Q: The target is an XRE family transcriptional regulator from Bacillales, possibly a single domain of it, with this sequence: MSNIVEEHRKKLEKSQEEIATHLGISRQHYNAIENNRSKPSVELAKALAEVLGISWTIFFDNEVNT

The starting binder is this antibody Fv: VH: EVQLVQSGAEVKKPGSSVKVSCKASGGTFSKYWVNWVRQAPGQGLEWMGGILLKYGLTNYAQKFQGRVTITADESTSTAYMELSSLRSEDTAVYFCARTLEGSFPTLAIWGQGTMVTVSS VL: QSVLTQPPSASGTPGLRVTISCSGSSSNIGDVGVNWYQHLPGTAPKLLIHSDNKRPSGVPDRFSGSKSGTSASLAISGLQSEDEADYYCAAFDDDTVSIVFGGGTKLTVL

The two are predicted to dock like this:
Amino acid sequence: MSNIVEEHRKKLEKSQEEIATHLGISRQHYNAIENNRSKPSVELAKALAEVLGISWTIFFDNEVNT
Amino acid sequence: EVQLVQSGAEVKKPGSSVKVSCKASGGTFSKYWVNWVRQAPGQGLEWMGGILLKYGLTNYAQKFQGRVTITADESTSTAYMELSSLRSEDTAVYFCARTLEGSFPTLAIWGQGTMVTVSS
Amino acid sequence: QSVLTQPPSASGTPGLRVTISCSGSSSNIGDVGVNWYQHLPGTAPKLLIHSDNKRPSGVPDRFSGSKSGTSASLAISGLQSEDEADYYCAAFDDDTVSIVFGGGTKLTVL
């Protein structure tokens, strides 16, 4: 099952490190968010969503992550 | 061309707070990080923290966590850094810097600096 | 004190080449892009190099940067008297989630 967050990052041709560095977080923290092991704050979620071109509510919607 | 203009020099007593402003002219702040860097006399550059204006997302150096507050006013294109519980070792020149788009750590445009002297 | 290590001073001869080294770790220089700043005391620092080797608009091509492993280098060819300044390397450190600087190198042009 593809991960929507990962799909949009890869469409931008960005590494996890590039996204993490842009937003001033560690790559490990970004990896945990992308793989649904950690929830971002609302502020970080909105910033990530703008960078990735997705809805920030995706980070809080567990029903679609399968 | 974007320029960053900082507030003027300040003399402060130990235990007080200082709030330094950084205003962008000729451009926008909202999609950029604004970072704060200081230089104490005879010392190198030290990063304190930054803010991504549009979302108010902040990142603080651990050394300053709990003493520094970085805020911004998007309508005036102004960022602020407030440092509390001042000590003599906080005497320094304080710079703001706007980043390149898409690059939190790359400090592309710098303000002129604000001298803060902490003495009794 | 500084996370990145630079020599405290360097010197060079007008017209020749000088290099300034910067040593870090796998969590900073080994992981992310290195930036270099030129700082004339009494003025604001100036971004000289970003992303290891990229020059912003307005920076002469006699300034160049490189990185190998956890070390970076700034090279200045055709050295001029106005190049006399302090030079700082910097990087994002993934472990501390912060911007880290070298201690700075004071370049003297003889």

How does it sit?

A: Every structure here is modeled, so each effect on binding is a prediction. Numbering runs sequentially along each chain.

The Fv gathers around target Thr21 to Arg27, a helix end and the adjoining loop. Heavy-chain Trp33 and Asn59 hydrogen-bond to the backbone of target His22 and Gly24, while light-chain Phe92 and Asp94 lie against target Gly24 and Ser26, respectively. Heavy-chain Lys54, Tyr55 and Leu57 meet another target helix, from Leu44 to Glu50.

Q: What comes of mutating light-chain phenylalanine 92 to tryptophan and aspartate 94 to isoleucine?

A: A large predicted loss. Phe92 covers target Gly24, and Asp94 hydrogen-bonds to the backbone of target Arg27, which an isoleucine side chain cannot do. The variant has no reliable pose, and neither mutation can be singled out.

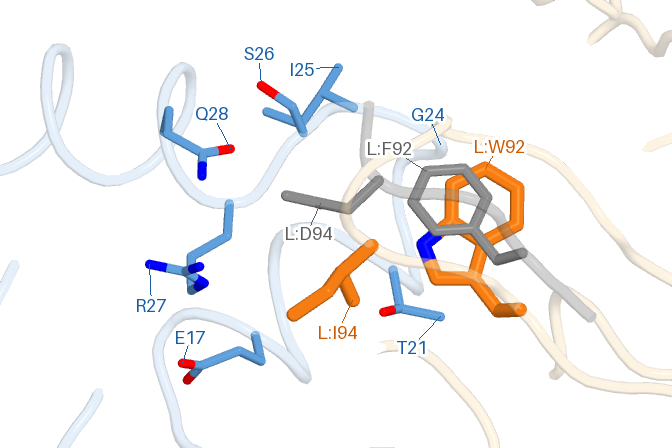
Light-chain Phe92 to Trp and Asp94 to Ile near target Gly24 and Arg27, with old side chains gray, new ones orange and target residues blue. Here and below, any dashes link polar atoms that lie close in one sampled model; the text follows the consensus of the predictions, so the two can differ.

Q: And light-chain phenylalanine 92 to leucine alone?

A: It is a poorer predicted binder. Its placement is uncertain, but a flat ring may cover the exposed backbone of target Gly24 better than a branched side chain does.

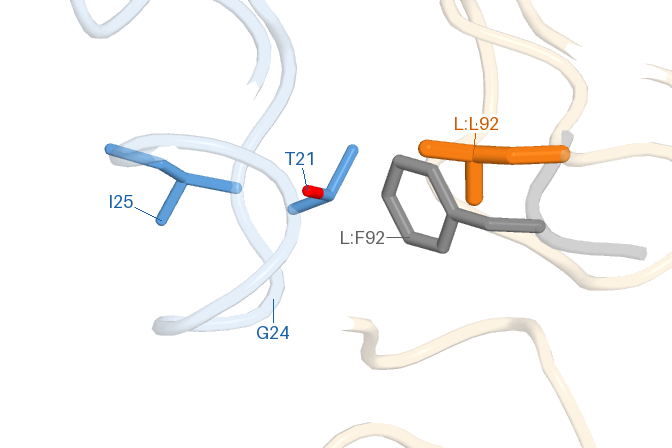
Light-chain Phe92 to Leu beside target Thr21 and Gly24.

Q: What about light-chain phenylalanine 92 to valine?

A: The predicted effect is strongly negative. Again there is no dependable pose, though valine is plausibly too short to reach target Gly24.

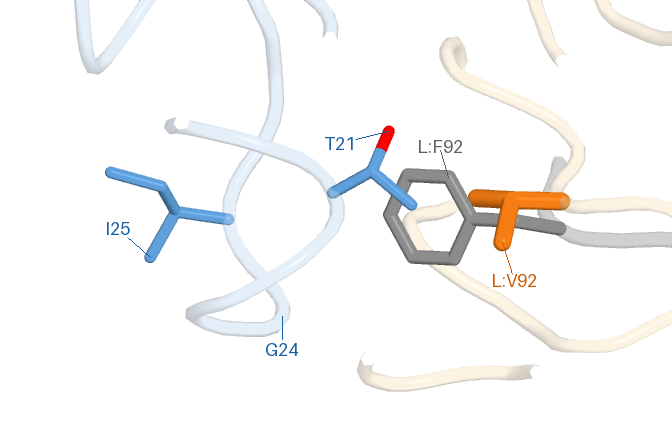
Light-chain Phe92 to Val beside target Thr21 and Gly24.

Q: How does heavy-chain glycine 102 to methionine fare?

A: It brings a predicted gain and becomes the baseline. Glycine offers a backbone hydrogen bond to target His22; methionine instead reaches target Ala47 and Val51. Its flexible, nonpolar side chain probably covers a hydrophobic patch that glycine leaves open.

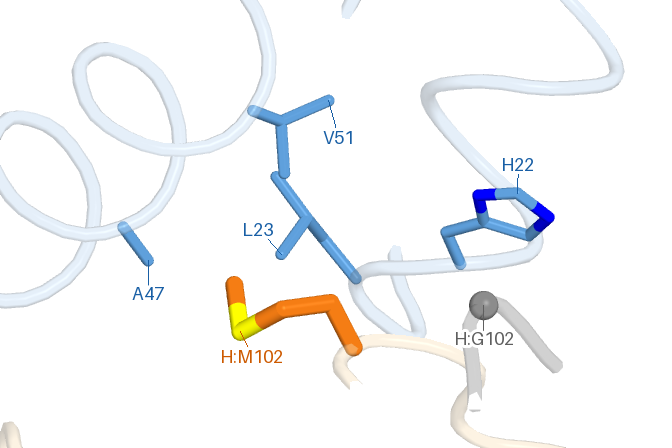
Heavy-chain Gly102 to Met among target His22, Ala47 and Val51.

Q: With that in place, what does light-chain phenylalanine 92 to leucine do?

A: The predicted loss is large. Phenylalanine here touches target Thr21 and Gly24, but leucine keeps only Thr21. Heavy-chain Met102 also leaves target Ala47, and heavy-chain Phe104 loses its backbone hydrogen bond to target His22, suggesting that the ring helps seat both chains.

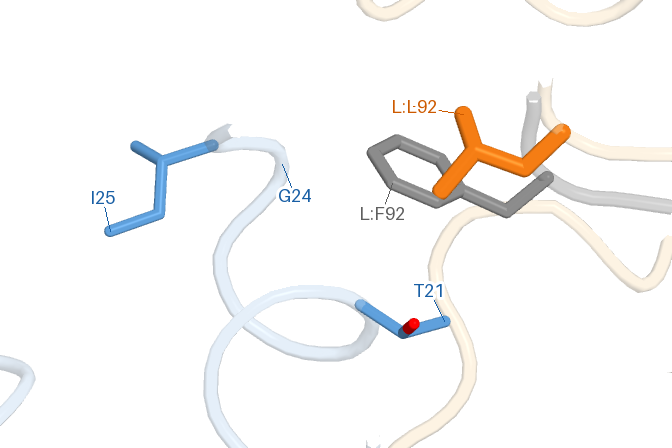
Light-chain Phe92 to Leu with target Thr21, Gly24 and Ile25.

Q: And light-chain aspartate 94 to tryptophan?

A: This is a much poorer predicted binder. Tryptophan stays against target Ser26 and reaches Gln28, but the hydrogen bond to the target's Arg27 backbone disappears. Added bulk seems a poor substitute for a small hydrogen-bond acceptor.

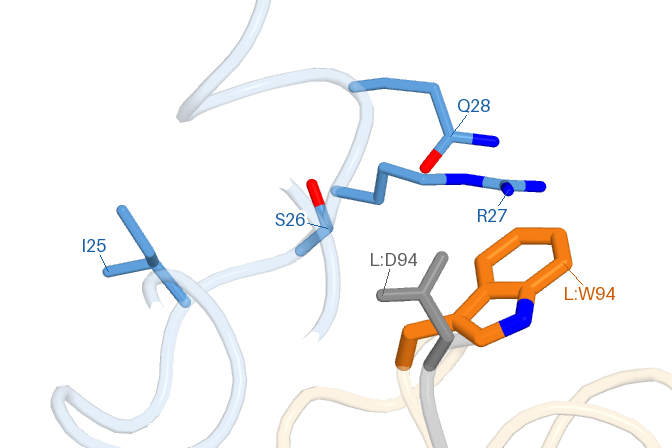
Light-chain Asp94 to Trp near target Ser26, Arg27 and Gln28.

Q: What follows from heavy-chain tyrosine 55 to glutamate with asparagine 59 to isoleucine?

A: A large predicted loss, with no trustworthy pose. Tyr55 rests on target Lys46 and Ala47 and hydrogen-bonds to Glu50, which glutamate might repel. Isoleucine cannot reproduce the bond from Asn59 to the target's Gly24 backbone. Either could be responsible.

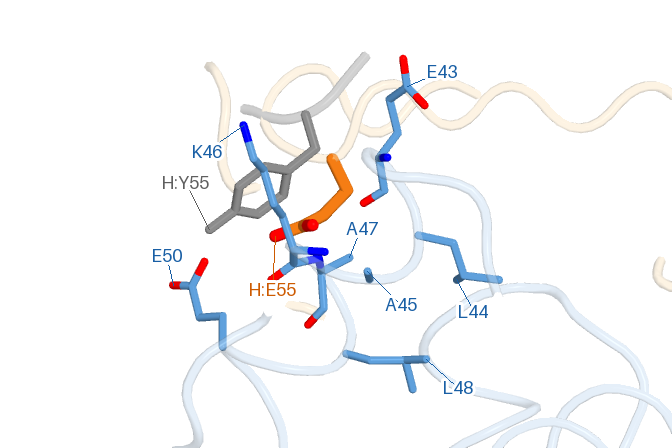
Heavy-chain Tyr55 to Glu near target Lys46, Ala47 and Glu50, with the variant laid onto the earlier design's pose.

Q: How about light-chain aspartate 94 to tyrosine?

A: The predicted effect is sharply negative. The model cannot place this variant with confidence, but as with tryptophan, a bulky ring may be unable to replace aspartate's bond to the target's Arg27 backbone.

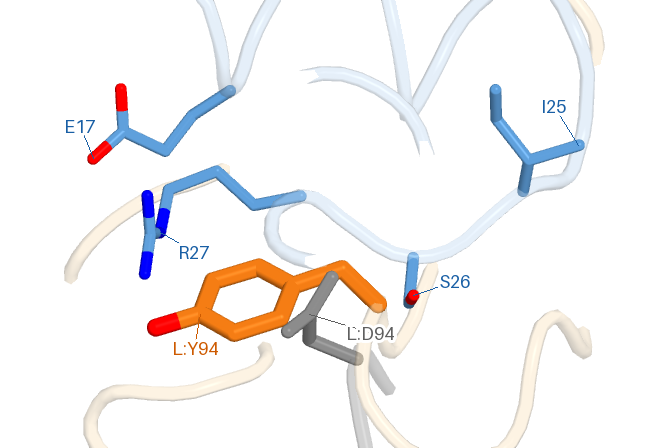
Light-chain Asp94 to Tyr near target Ser26 and Arg27, with the variant laid onto the earlier design's pose.

Q: What happens with light-chain valine 32 to threonine?

A: Predicted binding is essentially unchanged, and valine stays. The contact shifts from target Thr21 to Glu17. The side chains have similar shapes, and this spot apparently tolerates a hydroxyl.

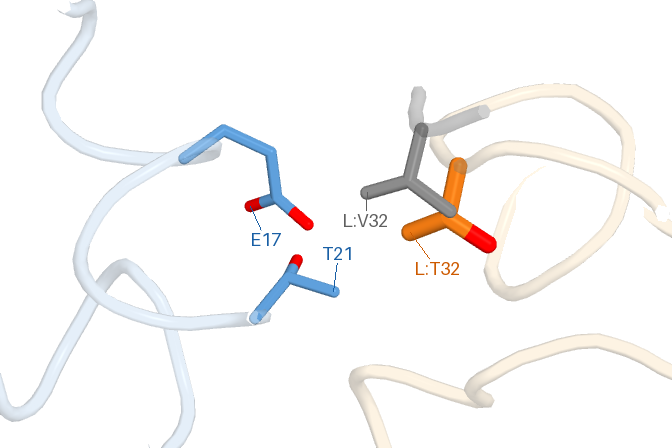
Light-chain Val32 to Thr beside target Glu17 and Thr21.

Q: And heavy-chain phenylalanine 104 to tyrosine?

A: That gives a predicted loss. The ring still meets target His22 and Gly24, but the backbone-to-backbone hydrogen bond with His22 goes. Accommodating the hydroxyl may shift the loop, and a new salt bridge from light-chain Asp31 to target Arg27 does not compensate.

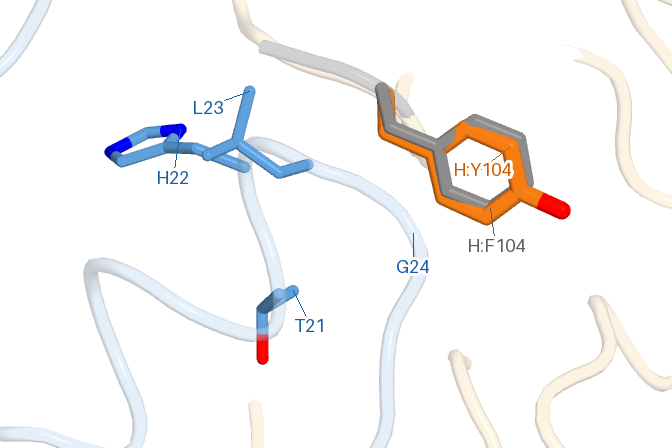
Heavy-chain Phe104 to Tyr beside target His22 and Gly24.

Q: What of light-chain valine 32 to isoleucine with phenylalanine 92 to histidine?

A: The pair makes a poorer predicted binder. Isoleucine adds target Glu17 and Glu18 to valine's contact with Thr21. Histidine hydrogen-bonds to target Thr21 but leaves Gly24. That echoes leucine at 92, although the two mutations cannot be separated.

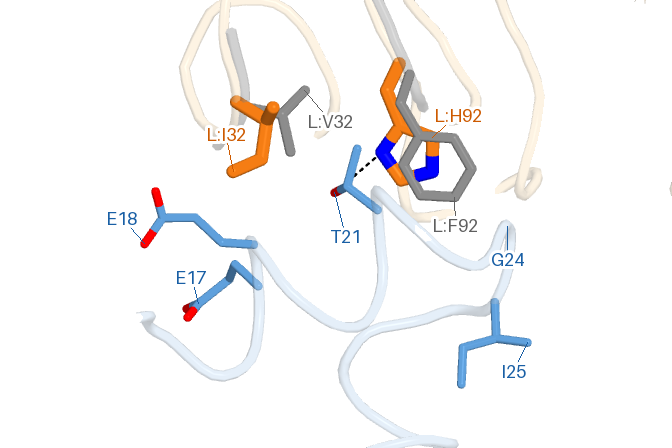
Light-chain Val32 to Ile and Phe92 to His near target Glu17, Glu18, Thr21 and Gly24.

Q: How do heavy-chain methionine 102 to tryptophan and light-chain valine 32 to serine fare?

A: Together they cause a large predicted loss. Tryptophan keeps target Val51 but trades Ala47 for Lys14, Ile19 and His22. Serine leaves target Thr21 and only grazes Glu17. Heavy-chain Phe104 also loses its backbone bond to target His22, so the new contacts may come at the cost of fit.

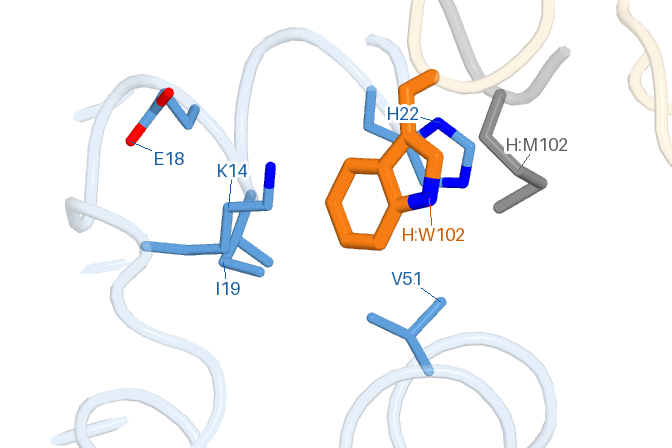
Heavy-chain Met102 to Trp near target Lys14, Ile19, His22 and Val51, with the old binder laid onto the new pose.

Q: And heavy-chain serine 103 to asparagine?

A: The predicted effect is positive, making this the baseline. Serine only brushes target His22, whereas the longer asparagine settles against it. Heavy-chain Met102 also gains contact with target Glu50. A snugger loop is the likely explanation.

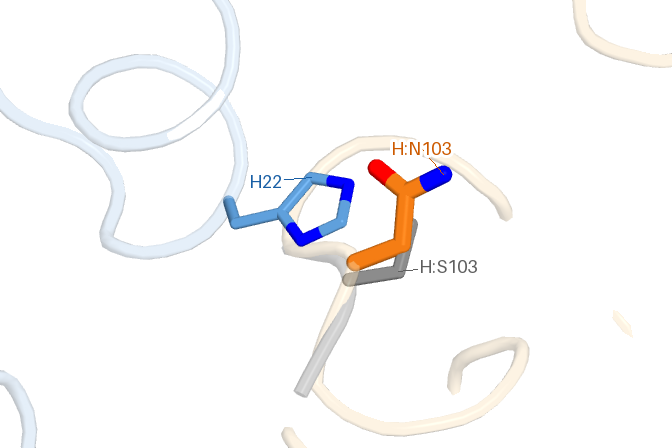
Heavy-chain Ser103 to Asn beside target His22.

Q: What about heavy-chain methionine 102 to lysine with light-chain phenylalanine 92 to tyrosine?

A: The result is a far poorer predicted binder. Lysine abandons target Glu50 and Val51 for His22, which heavy-chain Asn103 no longer rests against. Tyrosine keeps target Thr21 and Gly24 and adds a hydrogen bond to the Ile25 backbone. Losing methionine's nonpolar contact is a plausible cause, but neither mutation is isolated.

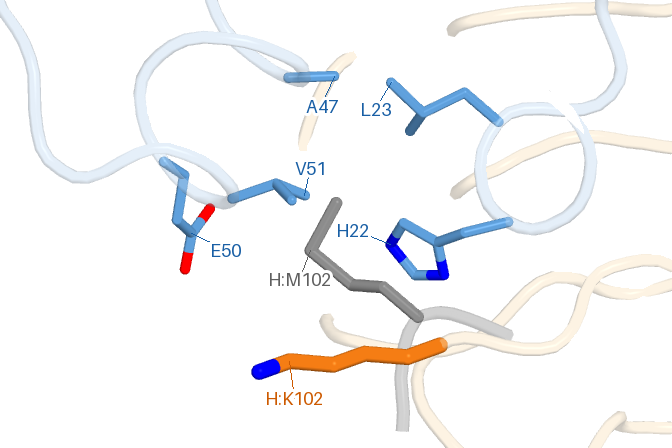
Heavy-chain Met102 to Lys among target His22, Glu50 and Val51.

Q: And heavy-chain methionine 102 to glycine with light-chain valine 32 to tyrosine?

A: A large predicted loss, with the pose left uncertain. Glycine removes the side chain that reaches target Glu50 and Val51, undoing an earlier gain. Tyrosine might also crowd target Glu17, which valine touches in this baseline.

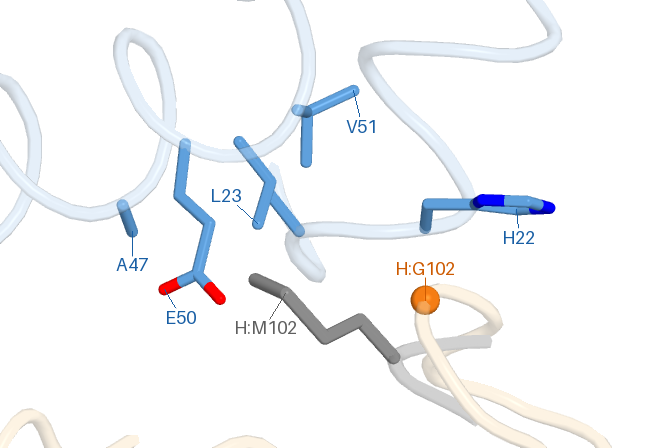
Heavy-chain Met102 to Gly near target Glu50 and Val51, with the variant laid onto the earlier design's pose.

Q: What does light-chain valine 32 to threonine do on this baseline?

A: The predicted effect is neutral, so valine remains. Its side-chain contact with target Glu17 gives way to a hydrogen bond from threonine's backbone, apparently an even trade.

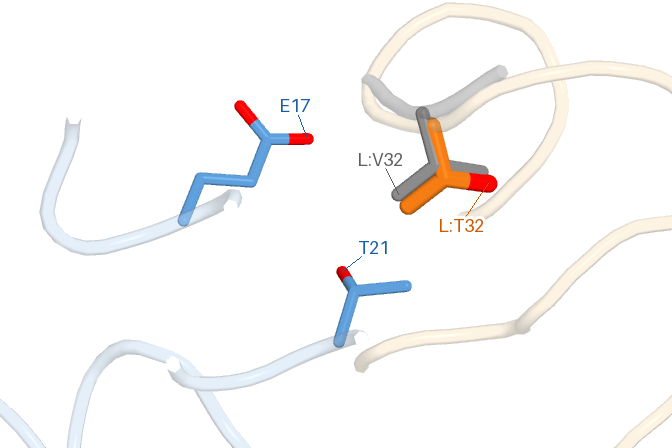
Light-chain Val32 to Thr near target Glu17 and Thr21.

Q: How about heavy-chain tyrosine 55 to phenylalanine with leucine 57 to proline?

A: There is a predicted gain, and both join the baseline. Phenylalanine gives up the hydrogen bond to target Glu50 but lies along Lys46, Ala47 and Glu50. Proline touches target Glu43 where leucine touched Leu44. Heavy-chain Lys54 loses its salt bridge to target Glu50, while light-chain Val32 and Val97 gain target Thr21 and Ser26, respectively. Proline may stiffen the loop, or the ring may sit better; the credit belongs to the pair.

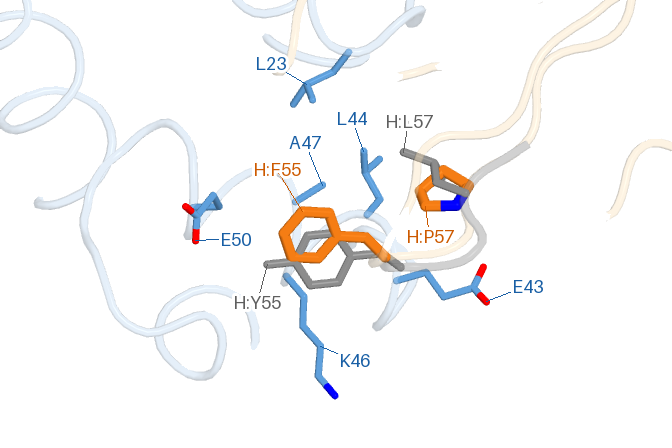
Heavy-chain Tyr55 to Phe and Leu57 to Pro along target Glu43, Leu44, Lys46, Ala47 and Glu50.

Q: And heavy-chain methionine 102 to arginine?

A: The predicted effect is strongly negative. Arginine forms a salt bridge with target Glu50 but gives up Ala47 and Val51, and heavy-chain Lys31 loses its own salt bridge to that glutamate. It seems to swap one ion pair for another while uncovering the hydrophobic patch.

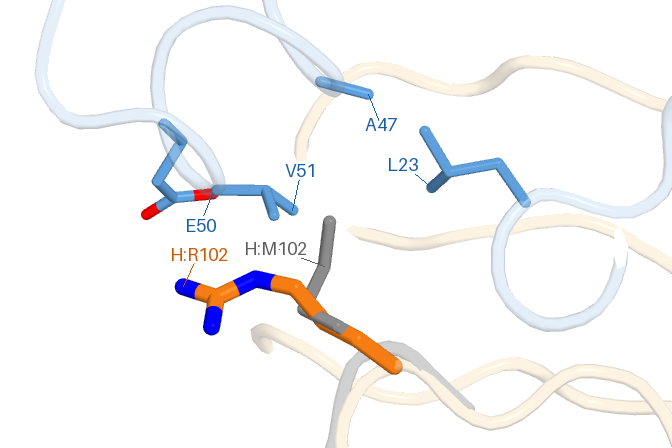
Heavy-chain Met102 to Arg near target Ala47, Glu50 and Val51.

Q: Which design comes out best overall?

A: The one with heavy-chain tyrosine 55 to phenylalanine, leucine 57 to proline, glycine 102 to methionine and serine 103 to asparagine. It is a far better predicted binder than the start, with a confidently modeled interface.

Its sequence is: VH: EVQLVQSGAEVKKPGSSVKVSCKASGGTFSKYWVNWVRQAPGQGLEWMGGILLKFGPTNYAQKFQGRVTITADESTSTAYMELSSLRSEDTAVYFCARTLEMNFPTLAIWGQGTMVTVSS VL: QSVLTQPPSASGTPGLRVTISCSGSSSNIGDVGVNWYQHLPGTAPKLLIHSDNKRPSGVPDRFSGSKSGTSASLAISGLQSEDEADYYCAAFDDDTVSIVFGGGTKLTVL

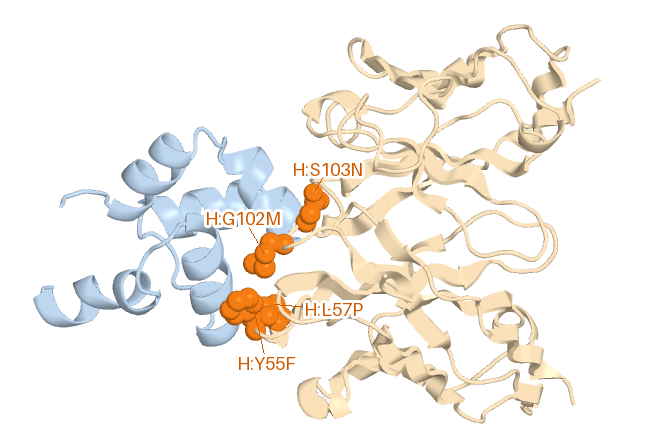
The whole final complex, with the target pale blue, the binder pale orange and side chains that differ from the start as orange spheres.

Q: What does this target want from a binder?

A: The predictions favor a flexible, nonpolar methionine at heavy-chain 102, covering target Ala47 and Val51. Beside it, heavy-chain Asn103 fits against target His22, and Phe104 keeps a backbone bond there. Heavy-chain Phe55 and Pro57 are favored together along the target helix bearing Ala47. Heavy-chain Trp33 and Asn59 hold the target's backbone from start to finish, though neither is tested alone.

Light-chain 92 does best with a flat phenylalanine over target Thr21 and Gly24, and light-chain 94 with a small acceptor, aspartate, at the target's Arg27 backbone. Light-chain 32 accepts valine or threonine.

The predictions disfavor aliphatic side chains at light-chain 92, large rings at light-chain 94, a hydroxyl on heavy-chain Phe104 and arginine at heavy-chain 102. Extra contacts or salt bridges do not appear to pay when they cost nonpolar coverage or those backbone hydrogen bonds.